# Designing a minibinder against a Ktedonobacterales thioredoxin

Target, thioredoxin from Ktedonobacterales: MITVTDQDFAEQVLHSSLPVIVDFTASWCPPCRALAPVFEKLSRAYVGKLRFVRMDTDENFETPVQVGIQGMPTLVLFANGQPVGRLVGPHPTRLQSGIDRLMAQISNVRV

Starting binder: MRKLTKEEKKKVKKAIKERFQKENPGYAVQVGFNKQEELIIMLFDKENGFYAKKYTLSKEEVNEFLKKLQ

In silico complex, binder last:
Amino acid sequence: MITVTDQDFAEQVLHSSLPVIVDFTASWCPPCRALAPVFEKLSRAYVGKLRFVRMDTDENFETPVQVGIQGMPTLVLFANGQPVGRLVGPHPTRLQSGIDRLMAQISNVRV
Amino acid sequence: MRKLTKEEKKKVKKAIKERFQKENPGYAVQVGFNKQEELIIMLFDKENGFYAKKYTLSKEEVNEFLKKLQ
Repeated sequence: MITVTDQDFAEQVLHSSLPVIVDFTASWCPPCRALAPVFEKLSRAYVGKLRFVRMDTDENFETPVQVGIQGMPTLVLFANGQPVGRLVGPHPTRLQSGIDRLMAQISNVRV
Repeated sequence: MRKLTKEEKKKVKKAIKERFQKENPGYAVQVGFNKQEELIIMLFDKENGFYAKKYTLSKEEVNEFLKKLQ
């Protein structure tokens, strides 16, 4: 799982051929630290279907401003260069079901 | 007004972040420019990770601040 920056976000996320879910996170943030290992583990279950990436908002805050991040952790699913949906402060035990709901929205947005 | 350079943005972000952290102990301060070159300043609650306060410096205010740093 890779870490993205303000400089490579477009190439790694917006121009990606696969959907990308971005974990906007910060090291000072207790719920972010609790979520991180579950996010990492889930990334292996979605190989080839969904790319999992992480952005450190302490080092990179232009993209979070432009995406409209208001709290951490926030997960945003991107597909075809567009944000599809987000999970704000998801509980680790509900993370997978939340991700699957976002993935389902990709199919419903094709109109 | 001309576009800010990468180095000018870095200087302003560093100075503003340090100032706001000094004035607002207990918050996590993060700063970033939007596409209009306005500086967005967000103070986050360290326990829950959500913003408590948000400030915006206009492009003019950013340039005035930059002059004071020089």

All structures and binding outcomes here were predicted by computation, and none was measured.

## Design 1: Phe50Met

Phe50Met changed a binder loop residue that lay against the target's Gly71 and Val88. The calculation had essentially no preference, so the starting binder remained the best design so far. Methionine kept the Gly71 contact but lost Val88, suggesting that this position needed neither an aromatic ring nor that contact.

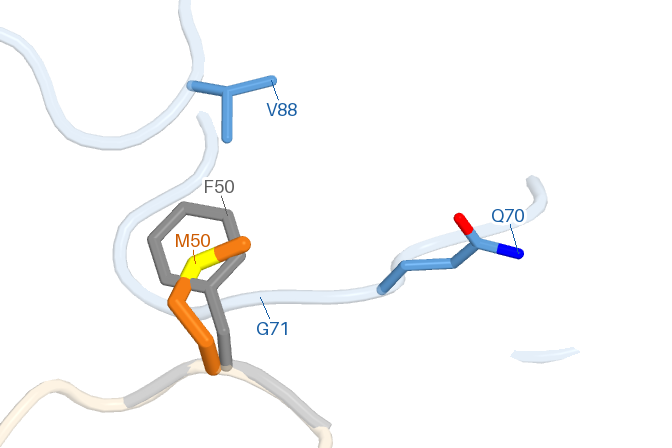
Phe50Met near target Gln70, Gly71 and Val88, with the old side chain gray, the new one orange and target residues blue. Only one of the repeated predictions is pictured each time, with dashes for its possible hydrogen bonds; the text goes by what most predictions agree on, which may be fewer bonds.

## Design 2: Gly32Asp, Phe33Ala, Lys35Arg, Asp45Asn

In the binder, Gly32 grazed the target's Phe61, Glu62 and Val65, while Phe33 made a backbone hydrogen bond to Glu62. Lys35 rested on target Gln66, and Asp45 brushed Trp28. Replacing all four was strongly disfavored by the calculation, and no reliable complex emerged. An aspartate near Glu62 may have brought crowding and charge repulsion, though its effect was not isolated.

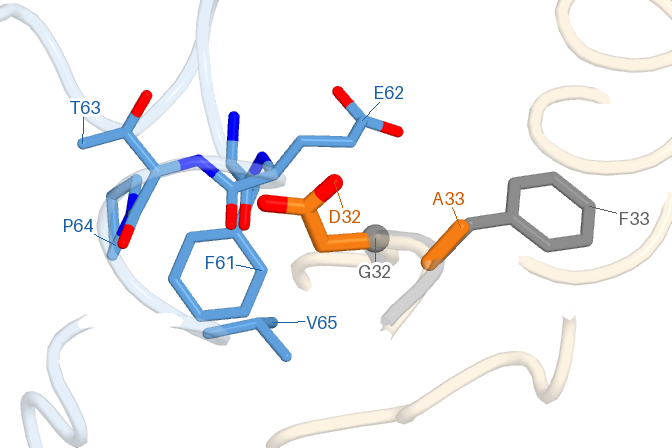
Gly32Asp and Phe33Ala, overlaid on the earlier pose, near target Phe61, Glu62 and Val65.

## Design 3: Phe33Leu, Glu47Arg

Phe33Leu altered the binder residue bonded through its backbone to target Glu62, and Glu47Arg reversed a charge at the fringe of target Pro30 and Pro31. The pair was heavily disfavored, with no dependable binding mode. Leucine can make the same backbone bond, so the contacts offered no clear explanation.

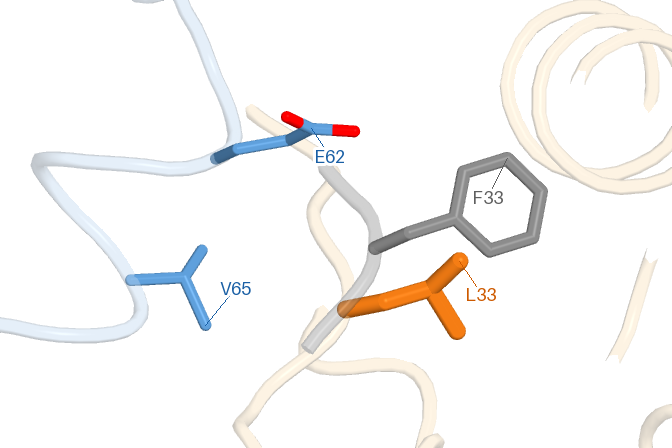
Phe33Leu beside target Glu62 and Val65.

## Design 4: Val31Ala

Val31Ala shortened a side chain in the binder's first strand that only grazed target Phe61. The calculation favored it, and it became the best design so far. Alanine touched Phe61 just as lightly, leaving the gain unexplained by the contacts.

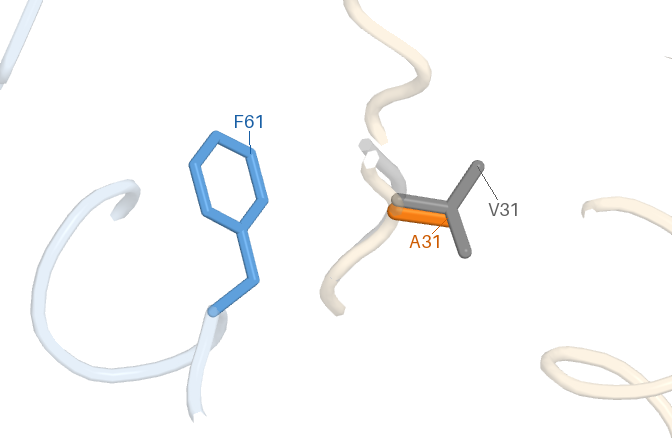
Val31Ala beside target Phe61.

## Design 5: Gln30Asn

The binder's Gln30, also in the first strand, hydrogen-bonded to target Thr57 and Asp58 and leaned against Thr57 and Phe61. Shortening it to asparagine was strongly disfavored, and the binder could not be placed with confidence. The amide survived, but with one methylene fewer it probably could not reach its polar partners while lying against Phe61.

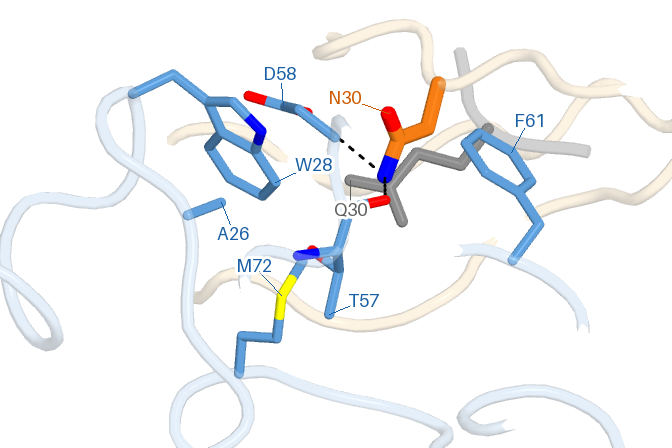
Gln30Asn with target Trp28, Thr57, Asp58 and Phe61.

## Design 6: Gln30His

Gln30His put an imidazole at the same binder position, facing target Thr57, Asp58 and Phe61. The calculation disfavored this by a wide margin and gave no trustworthy pose. Histidine can form hydrogen bonds, but its rigid ring may have suited the site less well than a flexible glutamine.

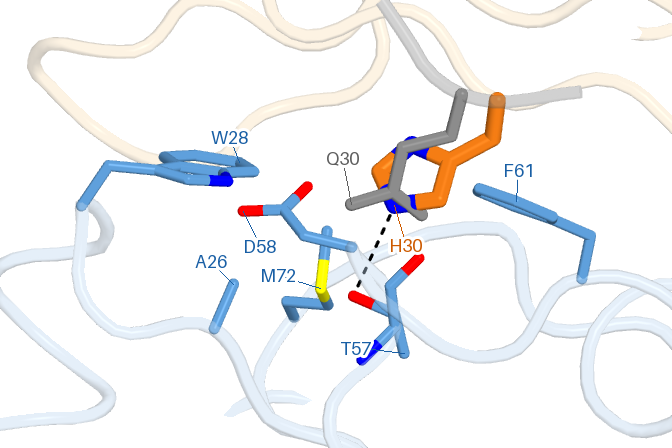
Gln30His with target Trp28, Thr57, Asp58 and Phe61.

## Design 7: Gly32Tyr

Gly32Tyr added a large ring where the binder's first strand skimmed target Phe61, Glu62 and Val65. It was strongly disfavored, and the predicted docking became uncertain. Glycine probably let the strand approach this target helix closely, leaving little room for tyrosine or for the earlier aspartate.

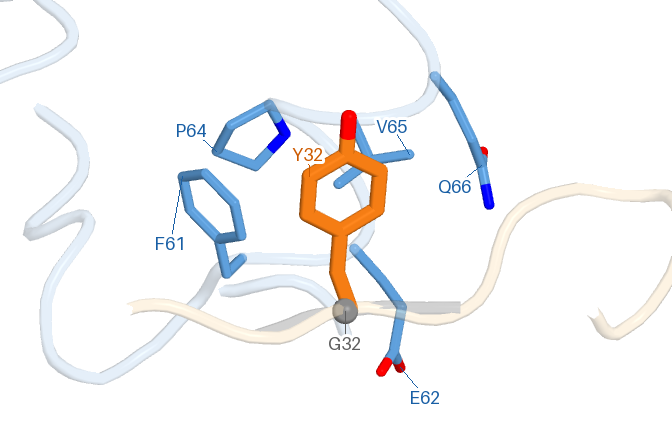
Gly32Tyr, overlaid on the earlier pose, near target Phe61, Glu62, Val65 and Gln66.

## Design 8: Asn34Ile, Ile40Leu, Asp45Glu, Lys46Gln

Binder Ile40 sat against target Val65, which Asn34 only brushed. Likewise, binder Lys46 lay on target Trp28, with Asp45 at its margin. Together, the four replacements were heavily disfavored.

Leu40 touched both Val65 and Phe61, Ile34 grazed Phe61, and Glu45 stayed peripheral, while Gln46 made only glancing contact around Trp28. Elsewhere, the salt bridge from binder Lys13 to target Glu62 vanished, as did the packing of Gln30 against target Phe61 and of Lys35 against target Gln66. Such scattered losses suggested that the binder had shifted.

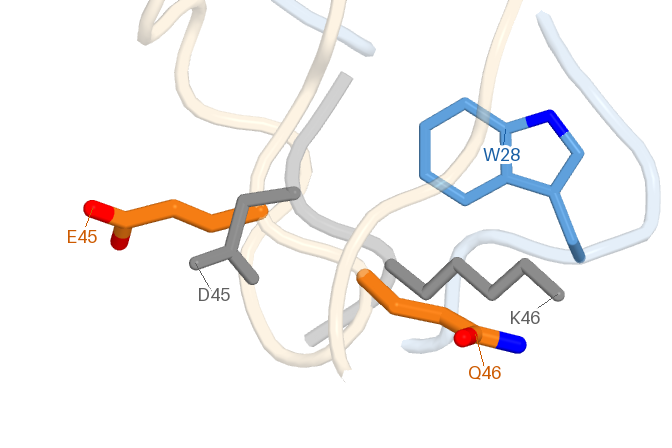
Lys46Gln and Asp45Glu beside target Trp28.

## Design 9: Lys35Leu, Tyr51Ala

Both replacements fell in binder loops. Lys35 rested on target Gln66, and Tyr51 lay against target Gln70, with a hydrogen bond between their backbones. The calculation favored the pair, making this the best design so far.

Leu35 and Ala51 preserved those contacts, although binder Gln30 lost a hydrogen bond and its packing with target Thr57. Leucine may have offered Gln66 a compact nonpolar surface, and the backbone bond evidently needed no tyrosine ring. Neither replacement could be credited alone.

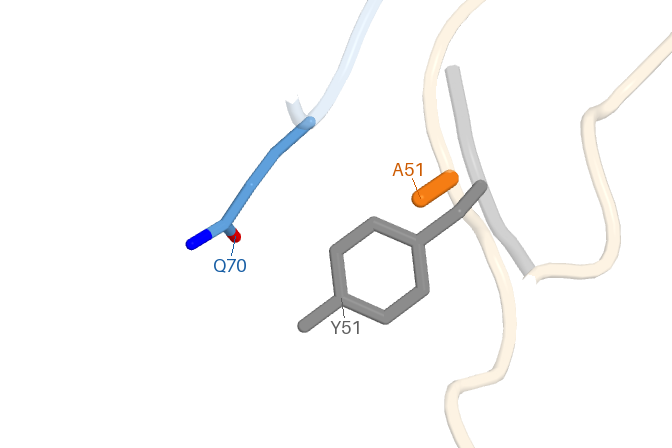
Tyr51Ala beside target Gln70.

## Design 10: Phe44Tyr

Phe44Tyr added a hydroxyl to a ring in the binder's second strand that nestled among target Trp28, Phe61 and Met72. This was strongly disfavored by the calculation. Tyrosine kept Trp28 and Met72 but exchanged Phe61 for Gly71, and binder Gln30 regained its bonds to target Thr57. The hydroxyl probably fitted poorly in this hydrophobic pocket, and the recovered bonds did not compensate.

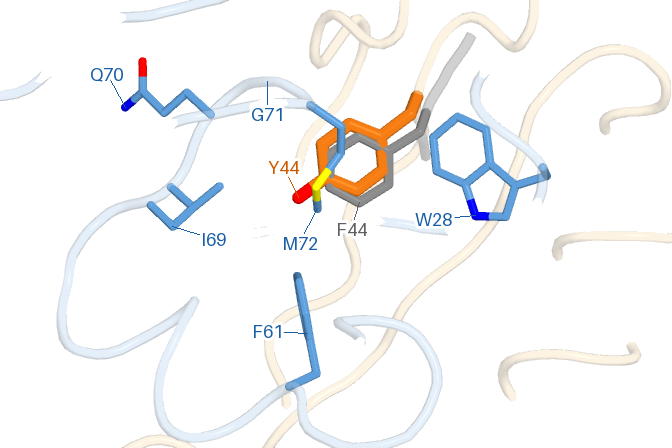
Phe44Tyr among target Trp28, Phe61, Gly71 and Met72.

## Design 11: Gln30Trp

In the best design so far, binder Gln30 hydrogen-bonded to target Asp58 and lay against Asp58 and Phe61. Replacing it with tryptophan was sharply disfavored, and no convincing complex was predicted. The indole was probably too bulky and rigid to take glutamine's place.

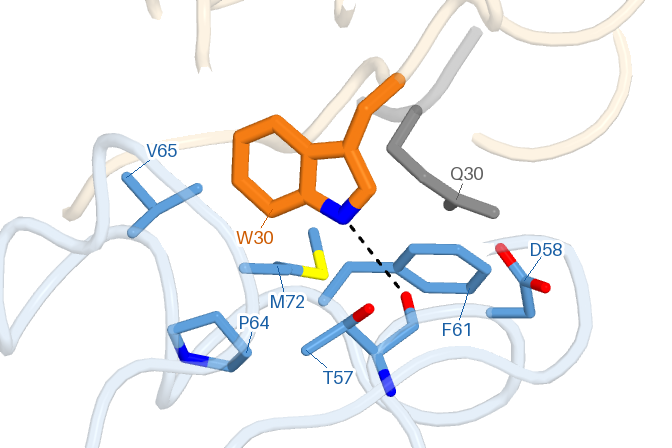
Gln30Trp with target Thr57, Asp58, Phe61 and Met72.

## Design 12: Ala28Val, Gln30His, Lys46Thr, Glu47Arg

Binder Ala28 and Lys46 both touched target Trp28, Gln30 engaged Asp58 and Phe61, and Glu47 skirted the target's Pro30 and Pro31. The calculation strongly disfavored the four replacements. All kept their contacts, including the hydrogen bond from His30 to Asp58, so nothing visible accounted for the drop. Histidine was a plausible contributor, having been disfavored alone.

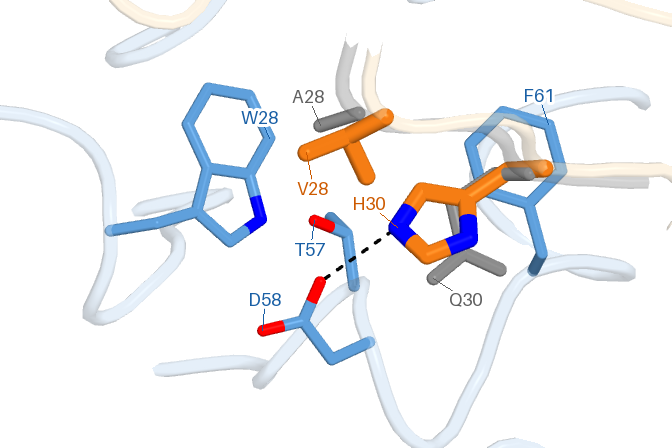
Gln30His and Ala28Val with target Trp28, Thr57, Asp58 and Phe61.

## Design 13: Asn34Asp, Lys46Phe, Glu47Asp, Gly49Asp

Binder Gly49 shared a backbone hydrogen bond with target Met72, and Lys46 lay on target Trp28. Asn34 and Glu47 lightly touched the target's Val65 and proline pair, respectively. The combination was heavily disfavored and left the binder without a well-defined position. Glycine can adopt backbone angles that other residues resist, so losing it may have distorted the loop, though the other replacements could also have been responsible.

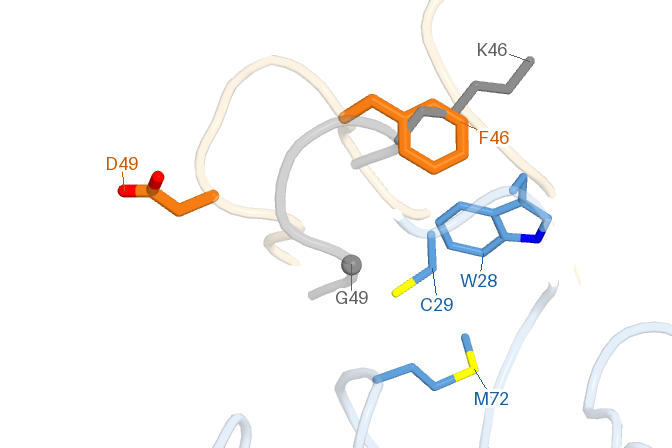
Lys46Phe and Gly49Asp, overlaid on the earlier pose, near target Trp28, Cys29 and Met72.

## Design 14: Met42Ser, Glu47Met, Phe50Trp, Ala51Phe

Binder Met42 contacted target Phe61 and Gln70, Phe50 covered Gly71, Ala51 paired with the Gln70 backbone, and Glu47 brushed the target's prolines. These replacements were strongly disfavored, with no credible docking. Serine may have left a gap beside Phe61, or the larger rings may have crowded the target loop, but the effects could not be separated.

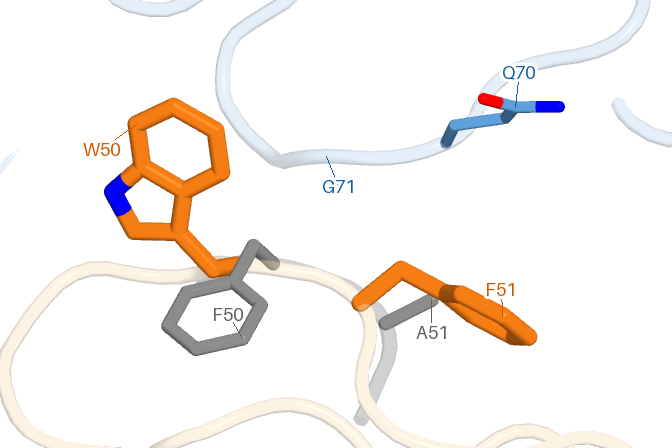
Ala51Phe and Phe50Trp beside target Gln70 and Gly71.

## Design 15: Asn34Gln, Leu35Ala, Lys46Arg, Asn48Leu

Binder Leu35 rested on target Gln66, and Lys46 on target Trp28. More loosely, Asn34 touched the target's Val65, and Asn48 its Pro31 and Met72. The calculation disfavored this set, though less severely than the preceding one. Ala35 had no consistent target contact, whereas the other three kept theirs. Lost packing against Gln66 was therefore the likeliest cause.

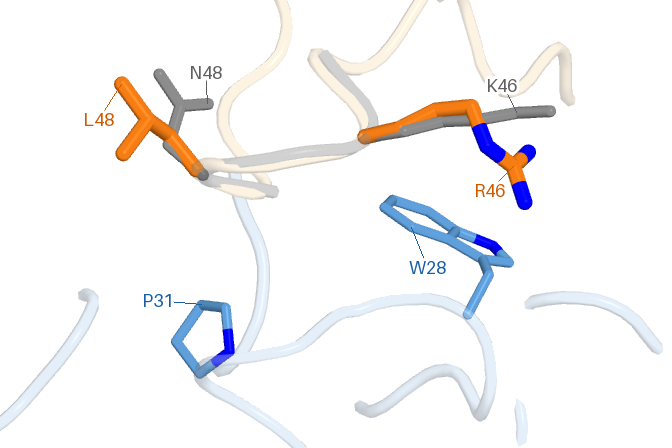
Lys46Arg and Asn48Leu near target Trp28 and Pro31.

## Design 16: Ala28Val, Ile40Val, Asn48Thr, Phe50Met

Binder Ala28 touched target Trp28, Ile40 met Val65, Asn48 grazed Pro31 and Met72, and Phe50 lay over Gly71. The four replacements were favored by the calculation and were carried forward.

Each retained its partners, and Met50 also reached target Val88, although binder Lys46 no longer lay against Trp28. Several small adjustments in fit may have added up. Phe50Met had been neutral alone in the starting binder, so it could not simply be given the credit.

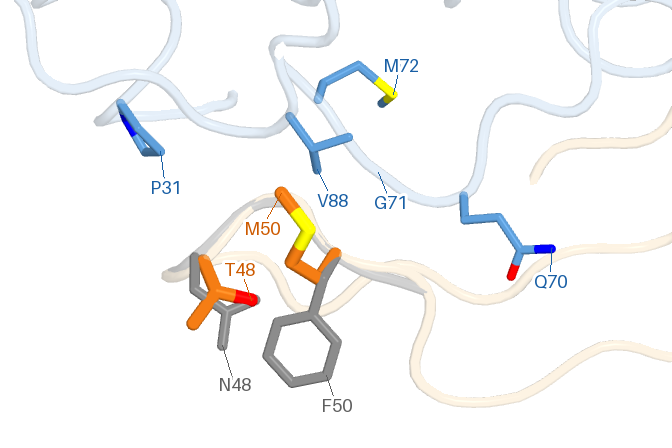
Phe50Met and Asn48Thr near target Pro31, Gly71, Met72 and Val88.

## The final binder

Design 16 was the best overall, combining Ala28Val, Val31Ala, Lys35Leu, Ile40Val, Asn48Thr, Phe50Met and Tyr51Ala. The calculation strongly favored it over the starting binder and predicted its interface with confidence.

Final sequence: MRKLTKEEKKKVKKAIKERFQKENPGYVVQAGFNLQEELVIMLFDKETGMAAKKYTLSKEEVNEFLKKLQ

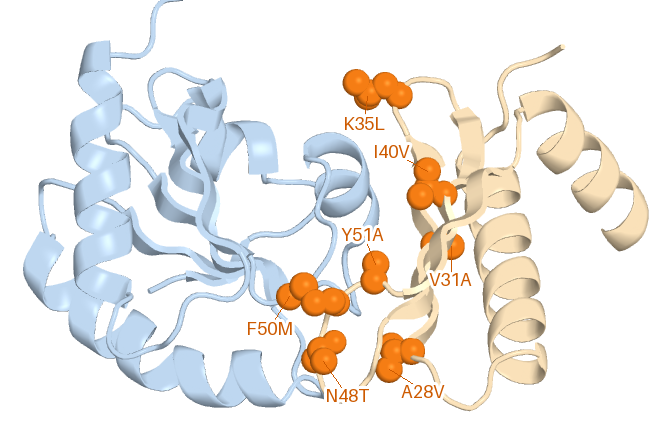
The final complex, with the target pale blue, the binder pale orange and side chains that differ from the start as orange spheres.

## What this target wants from a binder

The predictions favored nonpolar side chains over the target's hydrophobic patch. Binder Phe44 sat among target Trp28, Phe61, Gly71 and Met72, flanked by Val28 against Trp28 and Met42 against Phe61 and Gln70. Medium-sized nonpolar residues completed the surface, with binder Leu35 on target Gln66, Val40 on Val65, and Met50 on Gly71 and Val88.

The favored polar contacts ran from binder Gln30 to target Asp58, and from binder Lys13 and the Phe33 backbone to target Glu62. The backbones of binder Gly49 and Ala51 paired with those of target Met72 and Gln70, and a small side chain sufficed at position 51.

The predictions most clearly favored keeping glutamine at binder position 30, glycine at 32 and phenylalanine at 44, with alanine at 31. The replacements to avoid were asparagine, histidine or tryptophan at 30, a bulky ring at 32 and an added hydroxyl at 44. Replacing binder Phe33, Met42, Lys46, Glu47 or Gly49, or trimming Leu35, was disfavored only in combinations, so those warnings were less certain.